Scientist: The surface this nanobody covers on DNA polymerase-3 subunit chi from Litorivivens is mostly loops, with a few helix and strand residues, and includes the target's N-terminus.

The target sequence is: MTQVDFYILQSAQPQDALLYGCRLAEKAHKRGMSIYLHCADEAQGRMVDDLLWSFSPQSFVPHALKSAGTDDSMVIAWDKEAPQGGDLFINFAPEIPDFFSRFARLGEIVCQANDWLAPSRDRYRFYKDRGYPLNTHKIA

The starting binder is: QVQLVESGGGLVQAEGSLRLSCLVSGDISGVLTSGWYRQAPGKQREFVARILSDGRTEYADSVRGRFTISKDNSKKTLYLQMGSLQPEDTAVYYCRLLMDEVYWGQGTQVTVSS

Co-folded model of the target and the binder:
Amino acid sequence: MTQVDFYILQSAQPQDALLYGCRLAEKAHKRGMSIYLHCADEAQGRMVDDLLWSFSPQSFVPHALKSAGTDDSMVIAWDKEAPQGGDLFINFAPEIPDFFSRFARLGEIVCQANDWLAPSRDRYRFYKDRGYPLNTHKIA
Amino acid sequence: QVQLVESGGGLVQAEGSLRLSCLVSGDISGVLTSGWYRQAPGKQREFVARILSDGRTEYADSVRGRFTISKDNSKKTLYLQMGSLQPEDTAVYYCRLLMDEVYWGQGTQVTVSS
């Protein structure tokens, strides 16, 4: 089953959640993992792309829209088209697509913004009720 | 502490078959996925097949129906049975494990002659 990790930030700023997820992605990439960055929409996807460029200038060029089917790449997406799966799924969106279970690991990033918190509690309950392995990390 | 050693590669004629093996040494209790990837000359490494921790298998569209991935946990061995081989299947084939990080084998050459 997909291993679910929640990363609970103290910040209420959505941009801090995006930055944290991008740092997880960079760390995972250095460990040889493929990464799927799931965004709510194109605007969020573009912000994630800009963040990745700002702290990883030599190594990685994220691509938007559709998964190309390679597991050793970093992909930013906001559509509902299911990929072939992969190693790490990082979620920034309020809704989780059904295909999350095609990934070995799922990272849920949570900031303290009210409109981010409520959907995150719903997703936490969803994973817990279905018996997914679930860990919580409180981030300073 | 995990090591992967592939074997079974070689030269085979088109429409032929080949079975790749990947012997895993070390502690495998934390394996999340086991799989095969390949890299043809001048191309990026691409996904071929994998087994998830719950036993589900997944295949790239280009090999679905022709290749079969399997494992034998008692022998710590991952297999790729390749059938109906075509020249386009020519590549170095790599065994891959996902645990706390990614582990790769050294690769084994598969060459399919027309």
């Amino acid at each position: 089953m997909t291993q679910v990790d929640f990363y609970i930030l103290q910040s209420a700023q959505p941009q801090d959640a995006l930055l944290y997820g991008c740092r997880l992605a960079e760390k995972a990439h250095k460990r040889g993992m493929s990464i799927y960055l799931h965004c709510a929409d194109e605007a969020q996807g573009r912000m994630v792309d800009d963040l990745l460029w700002s702290f990883s200038p030599q190594s990685f060029v994220p691509h938007a829209l559709k998964s190309a089917g390679t597991d050793d790449s970093m992909v930013i997406a906001w559509d509902k088209e299911a990929p072939q799966g992969g190693d790490l799924f990082i979620n920034f969106a309020p809704e989780i697509p059904d295909f999350f279970s095609r990934f070995a690991r799922l990272g849920e990033i949570v900031c303290q913004a009210n409109d981010w918190l409520a959907p995150s509690r719903d997703r936490y309950r969803f994973y817990k009720d279905r018996g997914y392995p679930l860990n919580t990390h409180k981030i300073a | 502490q995990v090591q992967l050693v592939e074997s079974g590669g070689g030269l085979v004629q088109a429409e032929g078959s080949l079975r790749l093996s990947c012997l895993v040494s070390g502690d495998i209790s934390g394996v999340l996925t086991s799989g095969w990837y390949r890299q043809a000359p001048g191309k990026q490494r691409e996904f071929v097949a994998r087994i998830l921790s719950d036993g589900r298998t997944e295949y790239a569209d280009s090999v679905r129906g022709r290749f079969t991935i399997s494992k034998d946990n008692s022998k710590k061995t991952l297999y790729l049975q390749m059938g109906s081989l075509q020249p386009e299947d020519t590549a170095v084939y790599y065994c891959r494990l996902l645990m706390d990080e990614v582990y790769w084998g050294q690769g084994t050459q598969v060459t399919v002659s027309s």

Colleague: Every structure and outcome we discuss is computed rather than measured. Each trial makes swaps in the binder and is compared with the parent sequence, the best design up to that point.

Scientist: In CDR1, the binder's L32 rests against target A104 and R105. How would you rate L32->I as a change to binding?

Colleague: Harmful, most likely. The prediction yields no reliable pose, so contacts cannot explain why moving the side chain's branch point matters. The parent sequence stays.

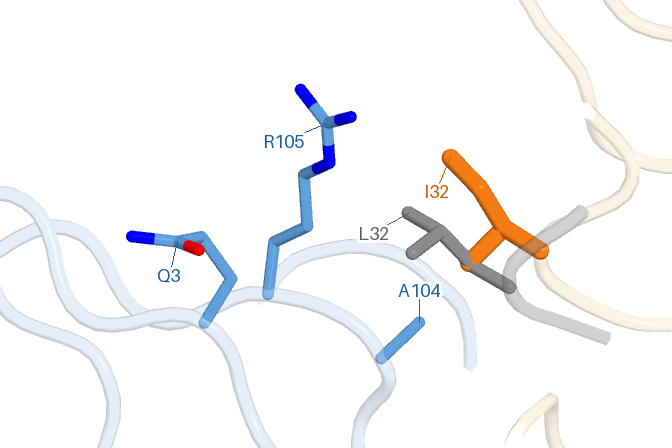
L32->I near target Q3, A104 and R105, with the old side chain gray, the new one orange and target residues blue. In every panel, a dashed line is a polar contact in that particular model; a bond that most other predictions lack is treated as absent in the text.

Scientist: Take that swap again with two in CDR2, where R50 forms a salt bridge to target D71 and a hydrogen bond to the Q84 backbone, and L52 grazes target S101 and R102. Is L32->I/R50->Q/L52->W expected to enhance or reduce affinity?

Colleague: It is expected to enhance it, and all three carry forward. W52 lies against target M1, R102, F103 and A104, I32 adds target Q3, and Q50 has no steady partner. Binder E101 gains contact with target R31, while binder S53 and R96 lose hydrogen bonds to the target backbone. The broad tryptophan ring plausibly outweighs the lost polar contacts, though its contribution is not isolated.

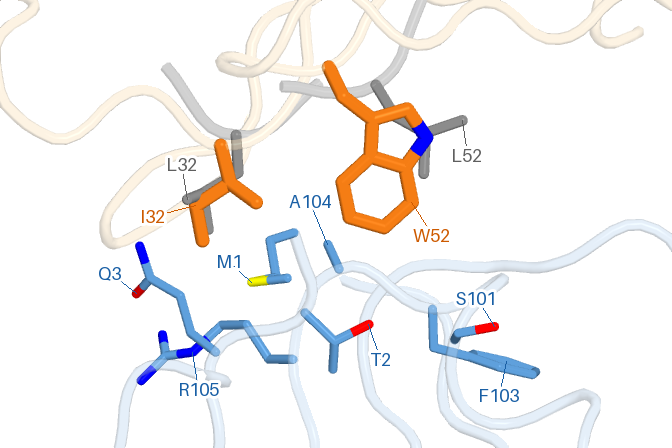
L52->W and L32->I with target M1, T2, Q3, S101, F103, A104 and R105.

Scientist: Binder S53 now brushes target M1, R56 hydrogen-bonds to the backbone of target S101, and R96 in CDR3 forms a salt bridge with target D87. Would you expect S53->I/R56->K/R96->K to help engagement?

Colleague: No, it is predicted to hinder it greatly, leaving no dependable pose. Lysine keeps arginine's charge but has less reach and fewer hydrogen-bond donors, which may matter, though any of the three swaps could be responsible.

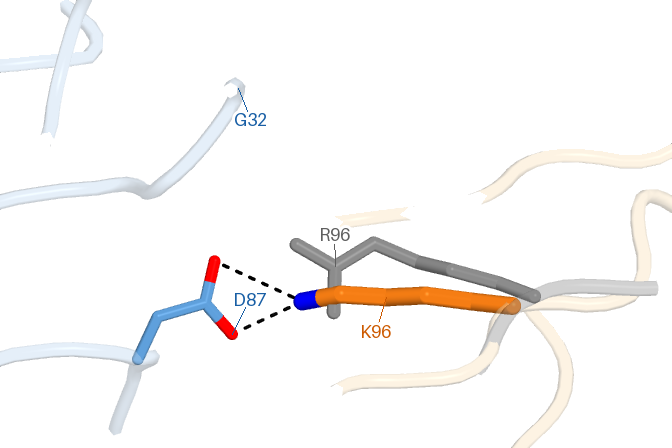
R96->K with target G32 and D87.

Scientist: The binder's E58, in CDR2, only skims target R102. Would you expect E58->L to loosen the hold?

Colleague: No, the modelled hold tightens, and L58 joins the parent sequence. It packs against target R102. Binder T33 gains target A104 and binder D54 gains target M1, although W52 loses target F103. Glutamate looks like arginine's natural partner, but arginine also has a hydrocarbon stem, and leucine probably makes use of that nonpolar surface.

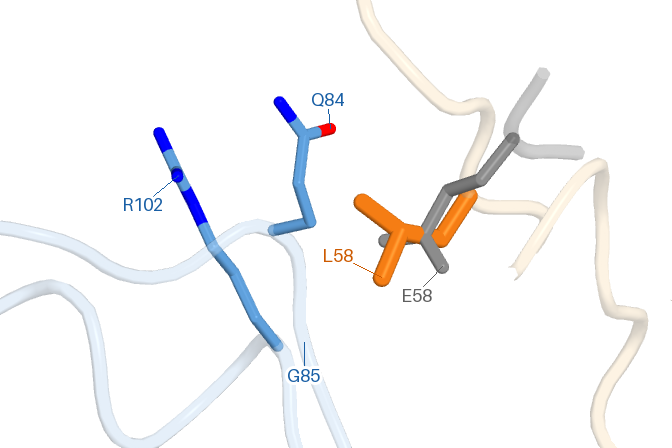
E58->L with target Q84, G85 and R102.

Scientist: In CDR3, L98 sits against target M33 and D87, and E101 against target R31. Would L98->M/E101->D disrupt binding?

Colleague: Yes, predicted binding suffers. Yet M98 keeps both partners and adds target A104 and R105, while D101 forms a salt bridge with target R31. The contacts don't explain the loss, though holding a flexible methionine still may carry a cost.

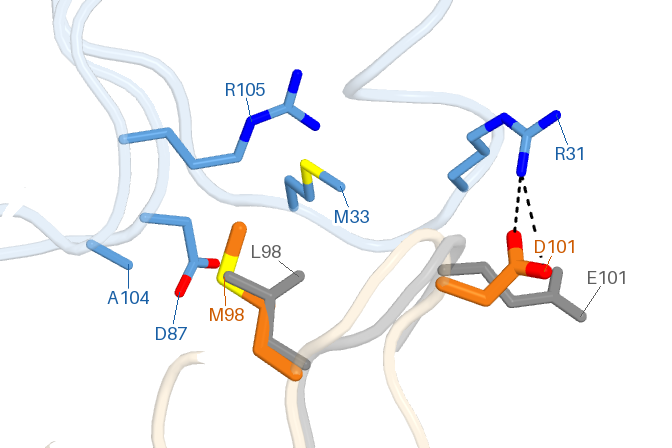
L98->M/E101->D with target R31, M33, D87, A104 and R105.

Scientist: Binder W52 covers target M1, R102 and A104, and L58 also meets that arginine. The binder's own V102 pairs backbone to backbone with target R31 and touches target G32 and M33. Does W52->S/L58->D/V102->A help, hurt or do neither?

Colleague: It hurts badly in the prediction, and the binder cannot be placed with confidence. All three swaps remove nonpolar surface, so packing probably suffers in several places at once.

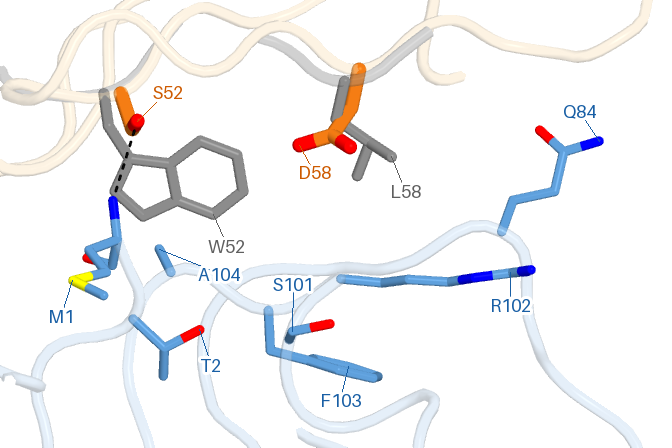
W52->S and L58->D with target M1, T2, Q84, S101, R102, F103 and A104.

Scientist: D100 in CDR3 makes only glancing contact with target R31 and M33. How would you rate D100->R?

Colleague: Most likely harmful to predicted binding. R100 does reach target R31 and lies against it, but this brings two positive charges together. Repulsion probably costs more than the added contact returns.

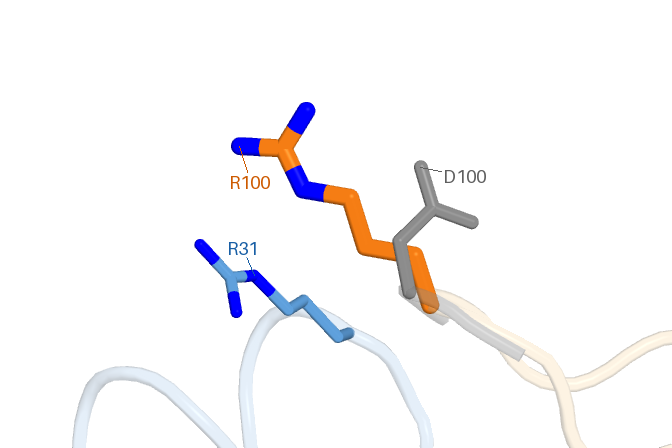
D100->R with target R31.

Scientist: Binder T33 touches target A104, R56 bonds to the backbone of target S101, and L98 rests on target M33 and D87. Is T33->L/R56->L/L98->A expected to enhance or reduce affinity?

Colleague: It is expected to reduce it sharply, and no trustworthy pose emerges. Crowding at binder position 33, a lost hydrogen bond at 56 and lost packing at 98 are all plausible, but this trial cannot separate them.

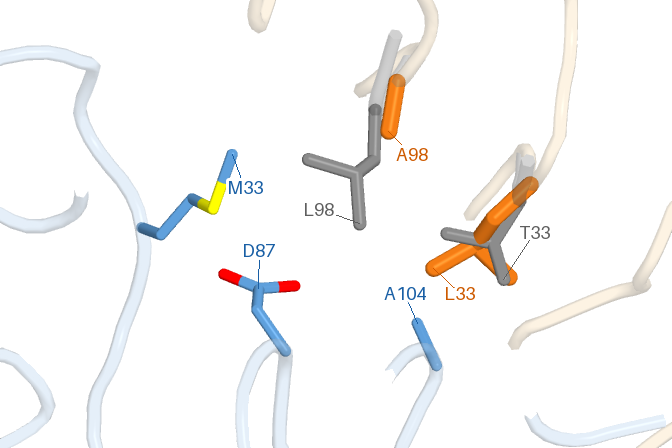
L98->A and T33->L laid onto the parent's pose, with target M33, D87 and A104.

Scientist: Suppose T33 stays, and only those residues facing target S101, M33 and D87 change. Would you expect R56->H/L98->G to help engagement?

Colleague: No, computed engagement is far poorer. H56 settles against target M1 in place of the old hydrogen bond, while G98 makes no lasting contact. Glycine has no side chain to fill leucine's space and may also slacken CDR3, though the histidine could share the blame.

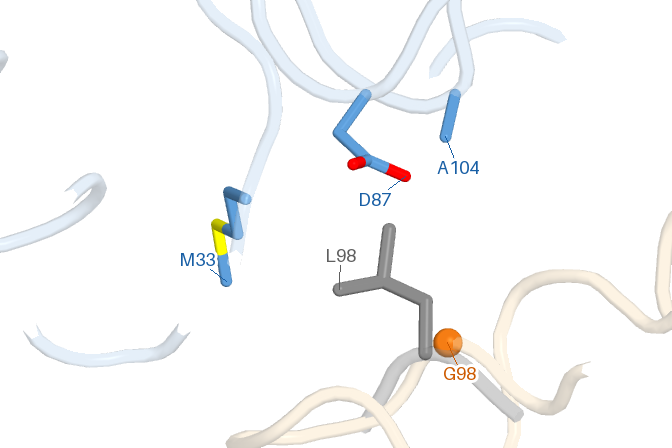
L98->G with target M33, D87 and A104.

Scientist: Binder I32 lies against target Q3, A104 and R105, and R96 pairs with target D87. Would you expect I32->W/R96->Y to loosen the hold?

Colleague: Yes, the predicted hold loosens greatly, with no convincing placement. Tyrosine cannot supply the positive charge for the salt bridge, and tryptophan may be too bulky for this CDR1 position. Either could account for it.

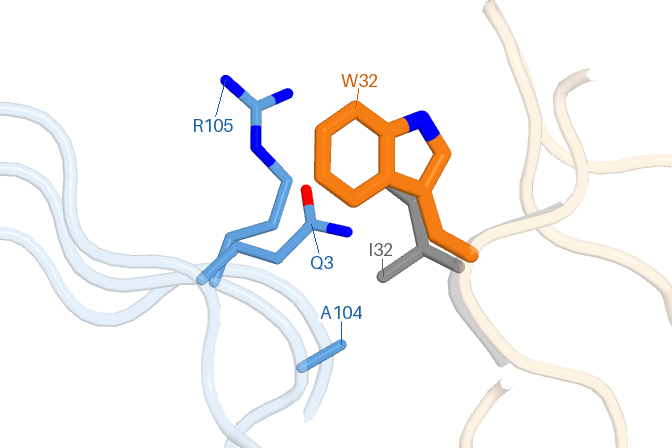
I32->W laid onto the parent's pose, with target Q3, A104 and R105.

Scientist: Binder R56 still bonds to the backbone of target S101, while Y59, also in CDR2, has no steady target contact. Would R56->T/Y59->E disrupt binding?

Colleague: No, it enhances predicted binding, and both swaps enter the parent sequence. T56 hydrogen-bonds to the backbone of target M1, and E59 finds no regular partner. W52 gains a hydrogen bond to the backbone of target A104 but stops packing against target R102, and binder D54 loses its packing against target M1. The shorter threonine may let CDR2 settle along the target backbone, although an indirect effect of E59 is also possible.

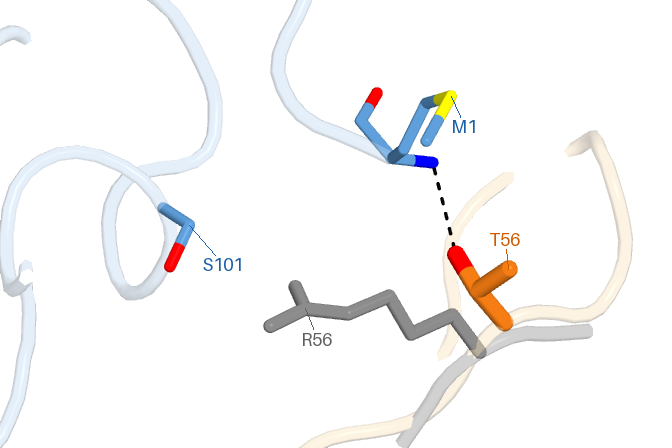
R56->T with target M1 and S101.

Scientist: Back in CDR3, R96 bridges to target D87, and V102 contacts target G32 and M33 while bonding through its backbone to target R31. Does R96->Y/V102->M help, hurt or do neither?

Colleague: It is predicted to hurt severely, leaving the pose uncertain. The missing salt bridge is again a suspect, but the longer methionine might also disturb the close backbone pairing.

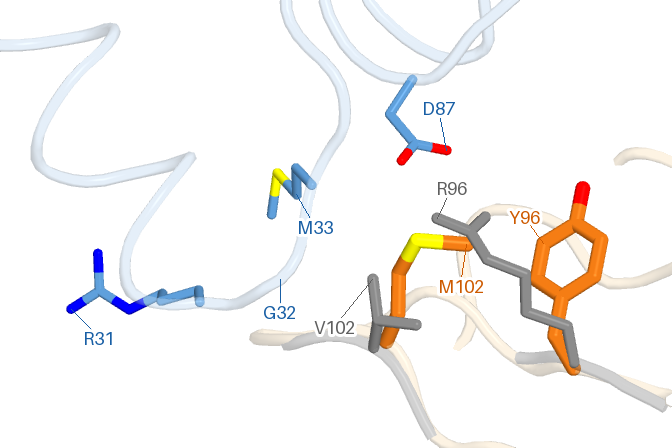
R96->Y/V102->M laid onto the parent's pose, with target R31, G32, M33 and D87.

Scientist: Binder L98 still packs against target M33 and D87. How would you rate L98->A on its own?

Colleague: Very harmful, going by the prediction. A98 loses target M33 and scarcely reaches D87, and a new contact between framework F47 and target Q84 does not compensate. This isolates position 98: alanine's methyl group is probably too small for the space leucine fills.

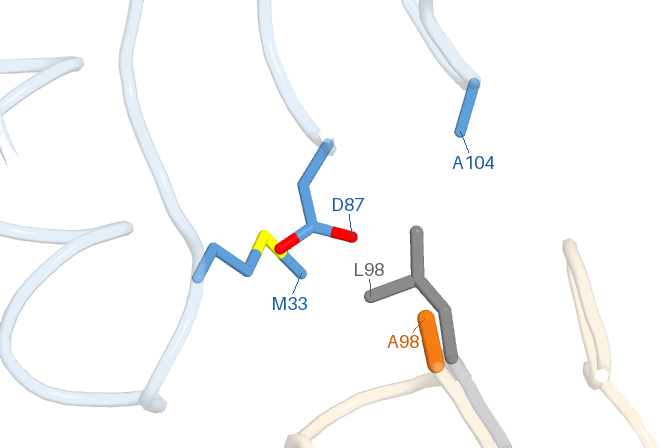
L98->A with target M33, D87 and A104.

Scientist: Binder Q50 grazes target R102 and A104, D54 now hydrogen-bonds to the backbone of target M1, and E101 leans on target R31. Is Q50->N/D54->I/E101->K expected to enhance or reduce affinity?

Colleague: A large reduction is expected, with no reliable pose to inspect. Isoleucine's side chain cannot form hydrogen bonds, and lysine would put a positive charge near target R31, as D100->R does. Both are possible causes, and the shortening at binder position 50 cannot be excluded.

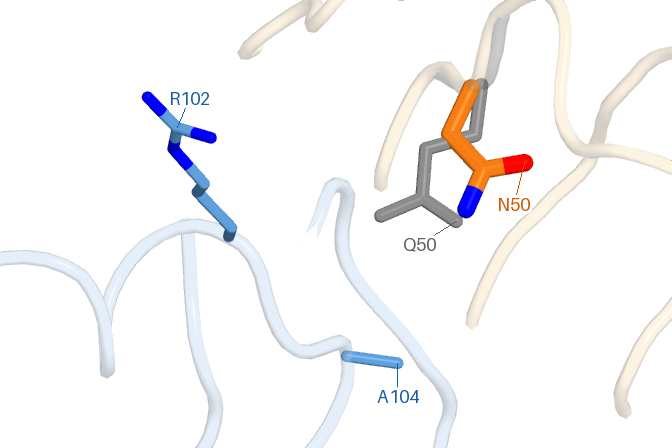
Q50->N laid onto the parent's pose, with target R102 and A104.

Scientist: Binder I32 now rests on target R105, and L58 on target R102. Would you expect I32->L/L58->Q to loosen the hold?

Colleague: Yes, the modelled hold is far looser. L32 touches target A104 and R105, and Q58 bonds to the backbone of target Q84. W52 regains target R102 and F103 but loses its hydrogen bonds to the M1 and A104 backbone, and binder T33 loses target A104. The pair seems to shift CDR2 into a poorer seating, so a new hydrogen bond need not be a net gain.

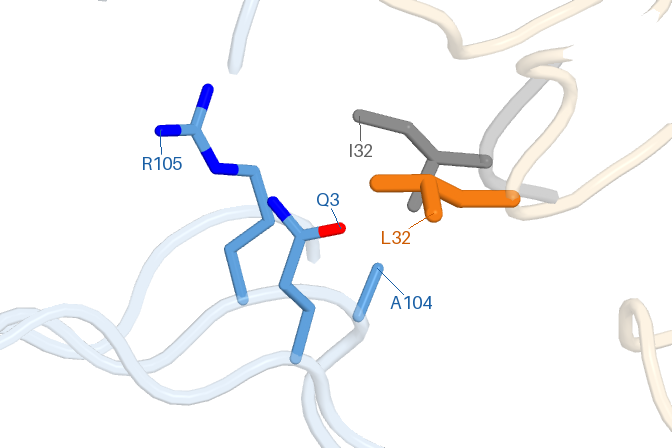
I32->L with target Q3, A104 and R105.

Scientist: Binder L98 touches the acidic target D87 as well as M33. Would L98->R disrupt binding?

Colleague: Yes, predicted binding is heavily disrupted, and no clear pose remains. A nearby acid does not guarantee a salt bridge. Target D87 already pairs with binder R96, and a second long, charged side chain probably fits poorly beside the target's nonpolar M33.

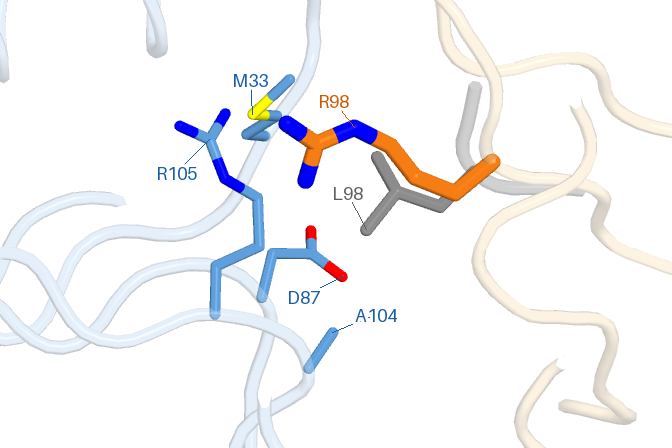
L98->R laid onto the parent's pose, with target M33, D87, A104 and R105.

Scientist: Combine that swap with one at binder D100, which lightly touches target R31 and M33. Does L98->R/D100->E help, hurt or do neither?

Colleague: It hurts greatly in the prediction, again without a dependable pose. The longer acid does not rescue the arginine, which is probably the main problem, given its effect alone.

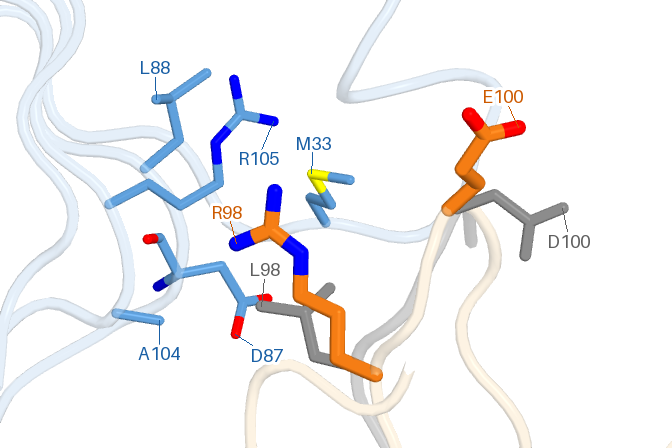
L98->R/D100->E laid onto the parent's pose, with target M33, D87, L88, A104 and R105.

Scientist: Which design comes out best overall?

Colleague: The one carrying L32->I/R50->Q/L52->W/R56->T/E58->L/Y59->E. It is predicted to bind far better than the start, with a confidently modelled interface.

Its sequence is: QVQLVESGGGLVQAEGSLRLSCLVSGDISGVITSGWYRQAPGKQREFVAQIWSDGTTLEADSVRGRFTISKDNSKKTLYLQMGSLQPEDTAVYYCRLLMDEVYWGQGTQVTVSS

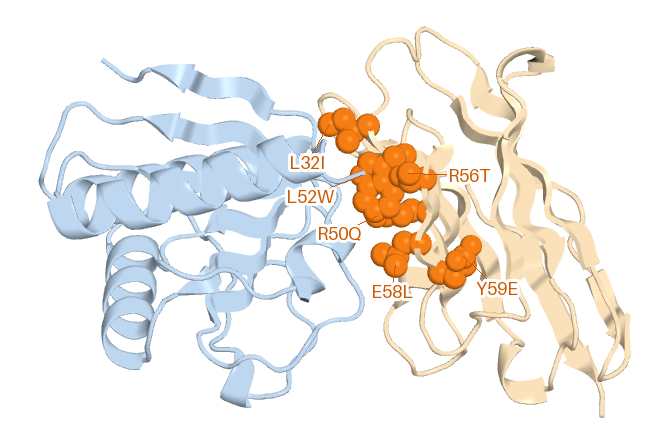
The whole final complex, with the target pale blue, the binder pale orange and side chains that differ from the start as orange spheres.

Scientist: So what does this target want from a binder?

Colleague: In CDR2, the predictions favor tryptophan at 52, covering target M1, T2 and A104 and hydrogen-bonding to the target backbone. They favor short polar residues at 54 and 56 that bond to the backbone of target M1, and leucine at 58 against target R102. Of the retained swaps, only that leucine shows a benefit on its own. Alongside, binder I32 and T33 meet target R105 and A104, while framework Q44 and D61 reach target D71 and Q84.

In CDR3, they favor the starting chemistry: R96 paired with target D87, a medium-sized nonpolar L98 against target M33 and D87, E101 beside target R31, and a compact V102 over target G32 and M33, with its backbone bonded to target R31. They argue against shrinking L98 or making it arginine, and against adding positive charge near target R31. Less certainly, because those swaps come in groups, they also argue against replacing R96 or putting polar side chains in place of W52 and L58.